Side-chain changes in a minibinder against a putative quinol monooxygenase

The target is a putative quinol monooxygenase from Marinicaulis sp.

Target sequence: MFNVLNRITCVAGERERVASIIAESAKALPGCRLYAVSLDRQDENAIWVYEVWASEQHHAESLKLDSIQQAMMAARDSITGAERIFAADSFSMTGDNF

Starting minibinder sequence: EKEISVDELLEIAKKGKVSFELLINKIENGYANLDLRFADEDGNYSEWEPYRIKTKELASEDSDYDEDEKKFLRIMFAYMVAGGSSDEVDLKLQ

The predicted pose of the binder on its target:
Amino acid sequence: MFNVLNRITCVAGERERVASIIAESAKALPGCRLYAVSLDRQDENAIWVYEVWASEQHHAESLKLDSIQQAMMAARDSITGAERIFAADSFSMTGDNF
Amino acid sequence: EKEISVDELLEIAKKGKVSFELLINKIENGYANLDLRFADEDGNYSEWEPYRIKTKELASEDSDYDEDEKKFLRIMFAYMVAGGSSDEVDLKLQ
């Protein structure tokens, strides 16, 4: 499976709103196996988004969905940074929900 | 790294195709960072060059842009936030 980690930084005070928008947009995404939105413990303005997709194609197609574009526009003024930390292929996955 | 305005980007996009490739730090310090190249009317691409666009300009809805221009910008912004650097993205404006 295709794995990606992105780090998003926000305008001061906007992190929770941005995280909520991102999390809401991730419901019912075709080919999405995991979509984990996390709040950084050290940088109060940073969000981590860890995603697992059935394929890289499913991830790429998600960016063309109206729901995803609408979420990005809703968060647009509050995002100050976005960085791809890694992309990787799954070797194994173990967990109660997998 | 050259700064380009949304108006300049859209004007070029009306004449041909815009291809972009995302940098690892796609948005940094309020700027969207990407490599761009442009196709001429014969379909010949320029060289890839690094550009930056102010994110507030890229994401603005206060402009007089038409719906096709707004859609072009929305797609580009979605790629800036969540896109991967592995894919070349071709965008065409009517």

All structures and effects on binding described here are computer predictions, not measurements.

The starting design serves as the first reference. Binder serine 86, a loop residue with no stable target contact, is changed to tyrosine. Predicted affinity falls sharply, and the variant cannot be placed reliably on the target. No lost contact explains this, though the loop may lack room for a ring.

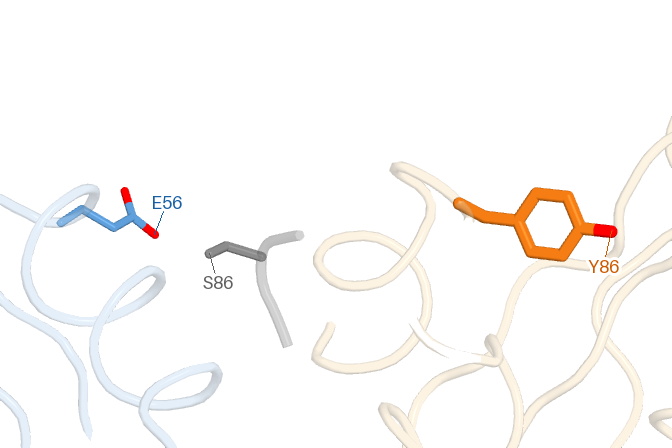
Serine 86 to tyrosine, overlaid on the reference pose near target Glu56, with the old side chain gray, the new one orange and the target blue. Each close-up shows one of several predicted models, with close polar atoms joined by dashes; some don't hold up in repeat predictions, and the text doesn't count them.

Two changes come together next: methionine 80 to tyrosine and aspartate 87 to tryptophan. Met80, in the binder's second helix, grazes target Ala82, while the loop residue Asp87 lies near the like charge of target Glu56. Predicted binding is reduced, and no dependable complex emerges. Any relief of repulsion is perhaps outweighed by the bulk of one or both rings.

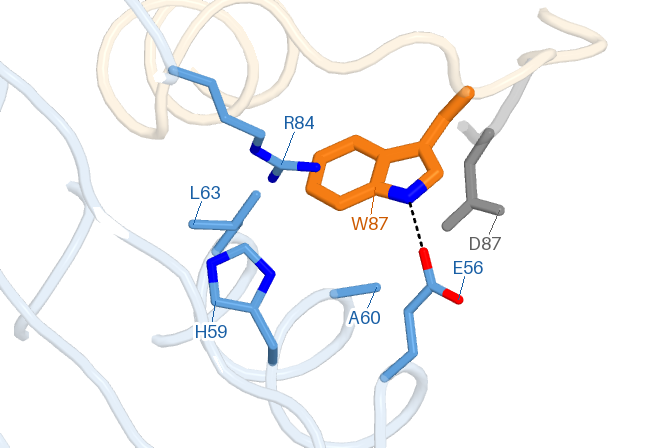
Aspartate 87 to tryptophan, with target Glu56, His59, Ala60, Leu63 and Arg84.

Phenylalanine 77, in the second helix, rests against target Met72 and Arg76 and is changed to tyrosine. Predicted affinity rises, and this variant becomes the reference. Tyr77 keeps both contacts, although binder Val81 loses target Ile79 and binder Gly83 loses its backbone hydrogen bond to target Arg84. The contacts do not explain the gain, but a hydroxyl-bearing ring may suit a site that is partly nonpolar and partly charged.

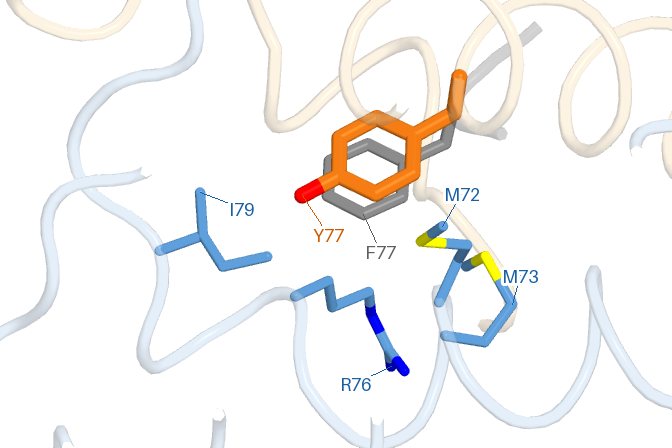
Phenylalanine 77 to tyrosine, with target Met72, Met73, Arg76 and Ile79.

Glycine 30, in a binder loop without lasting target contact, is changed to phenylalanine. The change is predicted to impair binding severely, leaving no well-defined complex. Glycine allows backbone angles that other residues resist, so the loop may accommodate phenylalanine poorly in this sequence.

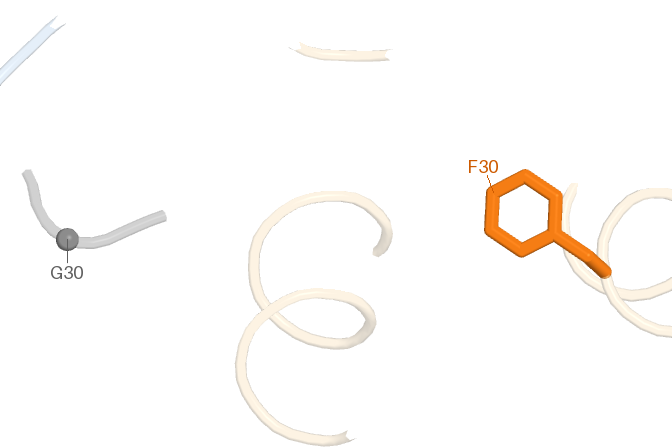
Glycine 30 to phenylalanine, overlaid on the reference pose, with no target residue near enough to draw.

Isoleucine 27, in the first strand, lies against target Gly81 and Ala82 and shares a backbone hydrogen bond with the latter. When it is changed to proline, predicted affinity falls. Pro27 keeps only the Gly81 contact, and other contacts rearrange. Proline has no amide hydrogen and fits strands poorly, which probably disrupts the pairing.

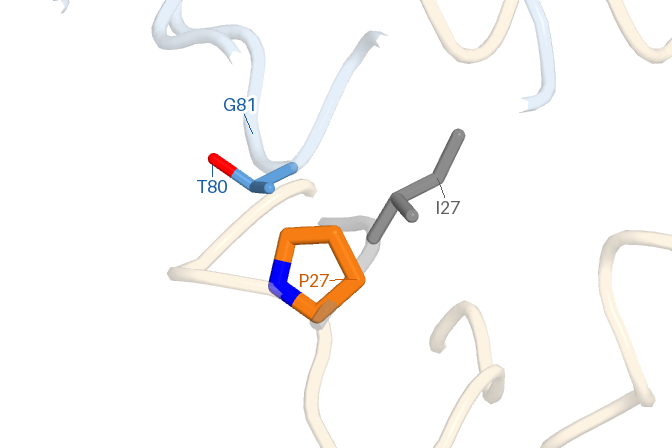
Isoleucine 27 to proline, with the reference binder overlaid on the new pose beside target Thr80 and Gly81.

Valine 81, which touches target Met72 from the second helix, is changed to tyrosine. Predicted binding is greatly reduced, and the binder's placement becomes uncertain. A space suited to a small branched side chain probably cannot hold a long, polar-tipped ring.

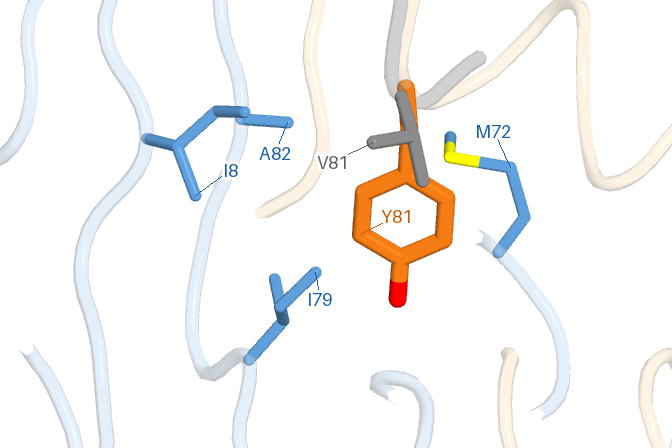
Valine 81 to tyrosine, with target Ile8, Met72, Ile79 and Ala82.

Another variant changes tyrosine 77 to lysine, replacing the ring that lies against target Met72 and Arg76. Predicted affinity falls steeply, with no reliable binding geometry. Lysine lacks a flat packing surface, and its charge may also repel Arg76.

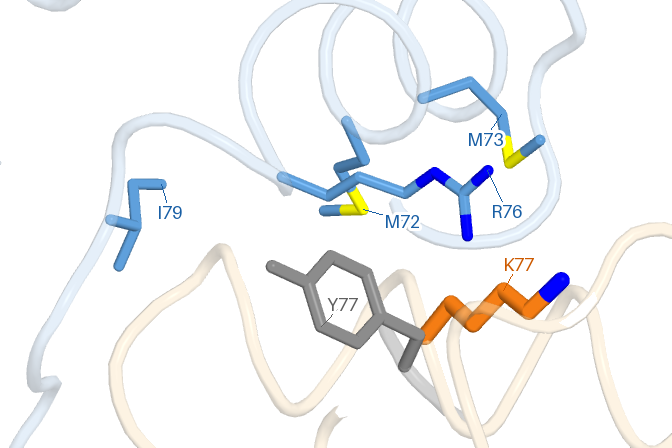
Tyrosine 77 to lysine, with target Met72, Met73, Arg76 and Ile79.

In the first strand, glutamate 21 to arginine is combined with isoleucine 27 to serine. Glu21 has no persistent partner on the target, whereas Ile27 meets target Gly81 and Ala82. The pair is predicted to impair binding. Arg21 finds no partner either, Ser27 keeps the backbone hydrogen bond but loses the packing, and binder Tyr79 leaves target Ala60. Lost nonpolar contact is a plausible cause, though the two changes cannot be separated.

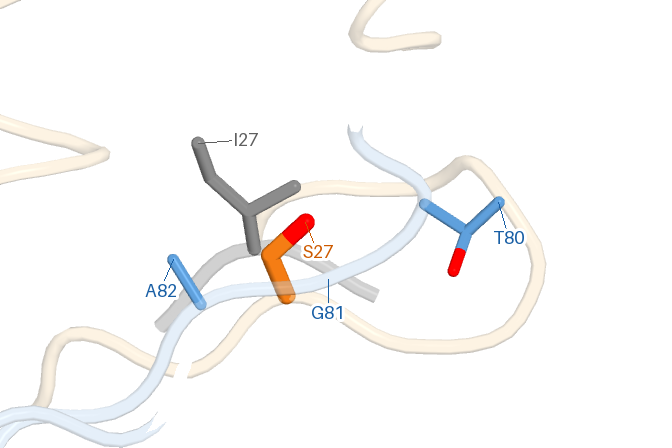
Isoleucine 27 to serine, with target Thr80, Gly81 and Ala82.

Alanine 78, in the second helix, brushes target Leu63 and Met72. With phenylalanine in its place, predicted binding is strongly reduced and no convincing complex forms. Although those neighbors are hydrophobic, the helix probably sits too close to admit a ring.

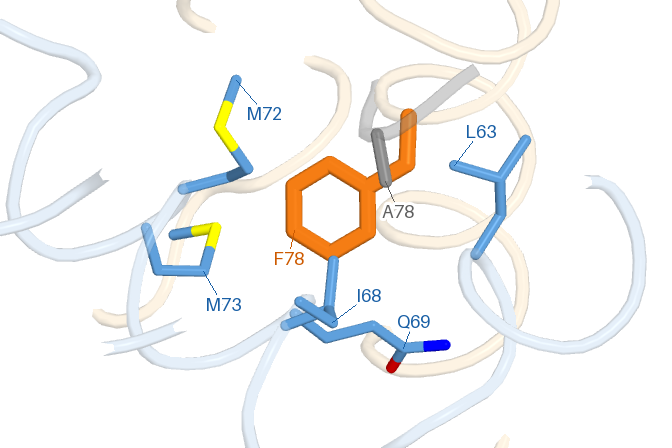
Alanine 78 to phenylalanine, with target Leu63, Ile68, Gln69, Met72 and Met73.

Lysine 71, in the same helix, makes glancing contact with target Asp66 and Gln69 and is changed to alanine. Predicted affinity falls. Ala71 has no regular target contact, although binder Asn25 gains a backbone hydrogen bond with target Arg84. The lysine may contribute by attracting Asp66, since opposite charges interact without close packing.

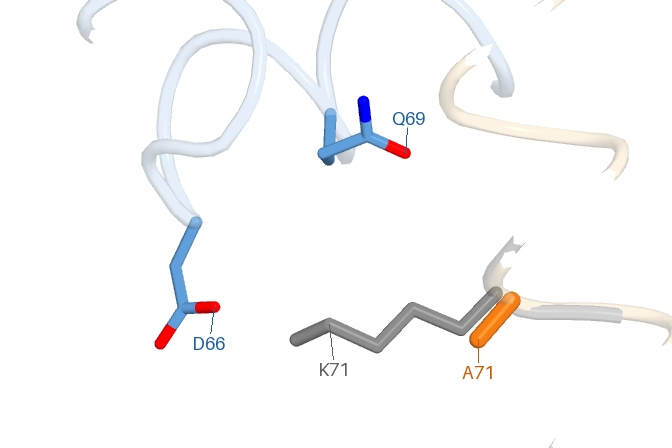
Lysine 71 to alanine, with target Asp66 and Gln69.

Tyrosine 77 to glutamate puts a negative charge where the ring meets target Met72 and Arg76. Predicted binding is much reduced, and the binder has no settled position. With both lysine and glutamate disfavored, the site seems to need aromatic packing more than either charge.

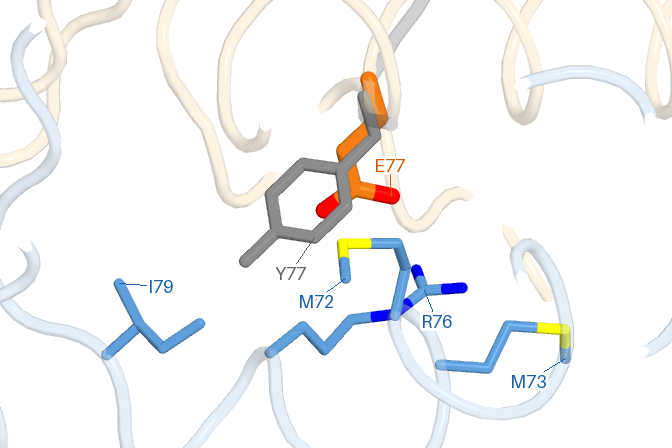
Tyrosine 77 to glutamate, with target Met72, Met73, Arg76 and Ile79.

Glycine 30 to phenylalanine is now paired with asparagine 33 to histidine, in the second strand. Neither original residue contacts the target consistently. Predicted binding is improved, and both changes join Tyr77 in the reference. The binder shifts, and Phe30 nestles against target Val11, Asp77, Ile79 and Thr80. Binder Asn29 and Phe30 both form backbone hydrogen bonds with Thr80. Elsewhere, binder Ala59 meets target Met73 and binder Gly83 regains target Arg84, while contacts with target Ala60 and Asn6 disappear.

His33 makes no stable target contact, yet it alone distinguishes this variant from the earlier Phe30 variant. It may act indirectly, helping the loop present the ring. Its effect without Phe30 is unknown, so the gain belongs to the pair.

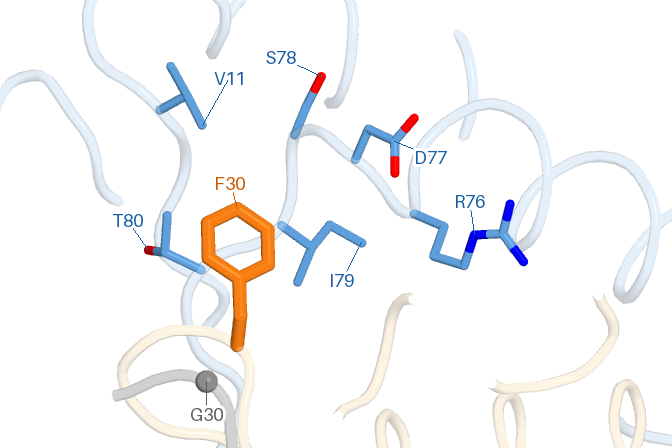
Glycine 30 to phenylalanine, with target Val11 and Arg76 through Thr80.

Alanine 78, still lightly touching target Leu63 and Met72, is changed to leucine. Predicted affinity falls sharply, and the complex is poorly defined. As with phenylalanine, crowding is the likely cause: a light contact need not mean an empty pocket.

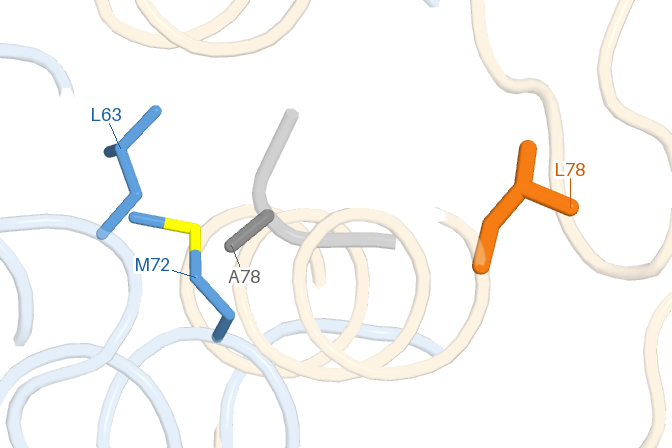
Alanine 78 to leucine, overlaid on the reference pose near target Leu63 and Met72.

The next variant combines phenylalanine 30 to glycine with valine 81 to leucine. Phe30 covers the patch around target Val11 and Thr80, and Val81 touches target Met72 and Ala82. Predicted binding is greatly reduced. The ring's packing and the backbone bonds to Thr80 vanish, while Leu81 contacts target Met72 and Ile79 and binder Asn25 and Ala78 gain contacts. Loss of the loop's grip probably matters, but Leu81 may share the blame.

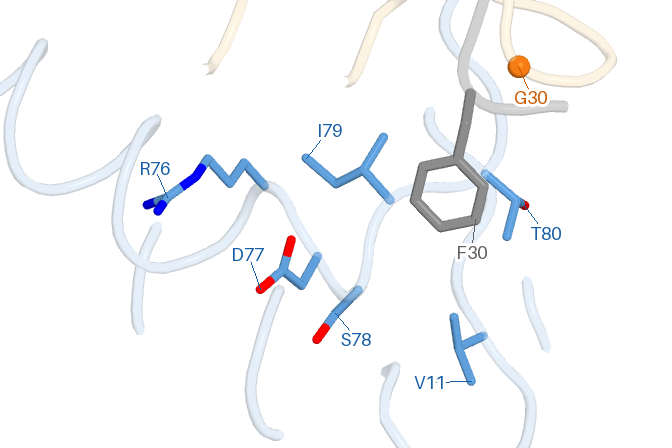
Phenylalanine 30 to glycine, with target Val11 and Arg76 through Thr80.

Isoleucine 27, against target Gly81 and Ala82, is changed to its isomer leucine. Predicted affinity falls. Leu27 preserves the packing and backbone bond, and binder Ala82 gains a hydrogen bond to target His59, but binder Phe30 loses target Asp77 and binder Ile75 loses target Lys64. Isoleucine, which branches next to the backbone, may hold the strand in a better shape.

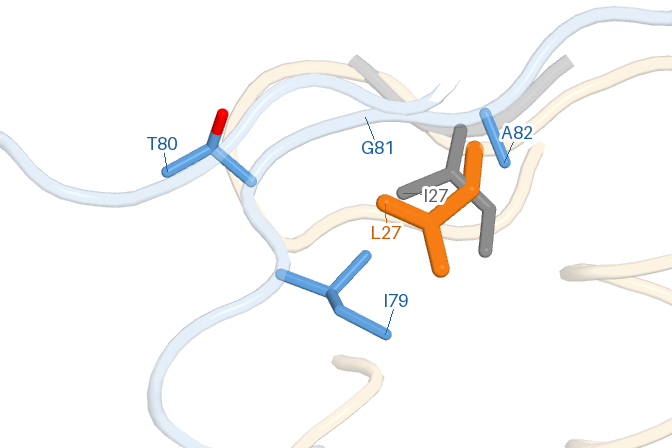
Isoleucine 27 to leucine, with target Ile79, Thr80, Gly81 and Ala82.

Alanine 59, a loop residue resting on target Met73, is changed to leucine. This is predicted to impair binding heavily, and no trustworthy placement is found. The loop may approach the target helix too closely for a larger side chain.

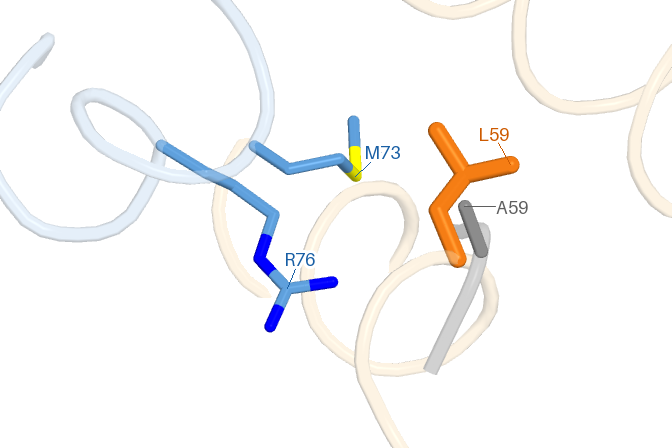
Alanine 59 to leucine, overlaid on the reference pose near target Met73 and Arg76.

Binder glycine 84, in a loop that skims target Arg84, is changed to alanine. Predicted affinity rises, and the change is kept. Ala84 lightly touches target Leu63 as well as Arg84. That small addition hardly explains the gain, so the methyl group may also steady the loop.

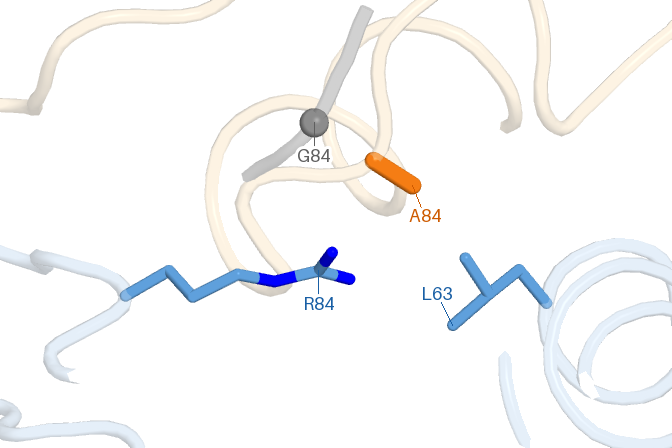
Glycine 84 to alanine, with target Leu63 and Arg84.

The best design therefore carries Phe30, His33, Tyr77 and Ala84. Its predicted binding is greatly improved over the start, and its interface is modelled with confidence.

Final sequence: EKEISVDELLEIAKKGKVSFELLINKIENFYAHLDLRFADEDGNYSEWEPYRIKTKELASEDSDYDEDEKKFLRIMYAYMVAGASSDEVDLKLQ

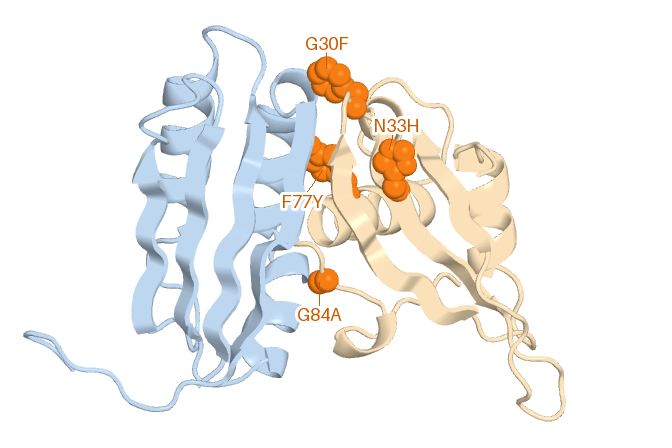
The final complex, with the target pale blue, the binder pale orange and the changed side chains as orange spheres.

The predictions favor a binder that pairs its backbone with the target strand at Thr80 and Ala82. Binder position 27 does best with a branched, nonpolar isoleucine, and position 30 with a phenylalanine reaching target Val11 and Ile79, provided His33 accompanies it. The second helix covers target Leu63, Met72, Met73 and Arg76, preferring an aromatic ring at 77, especially tyrosine, compact residues at 78 and 81, and lysine at 71. The backbone of binder Ala82 and Gly83 hydrogen bonds to target Arg84, and alanine is favored over glycine at binder position 84.

The predictions disfavor charge at binder position 77, proline or leucine at 27, and bulky replacements at 59, 78, 81 and 86. Large side chains at 80 and 87 are also suspect, although they are tested only together.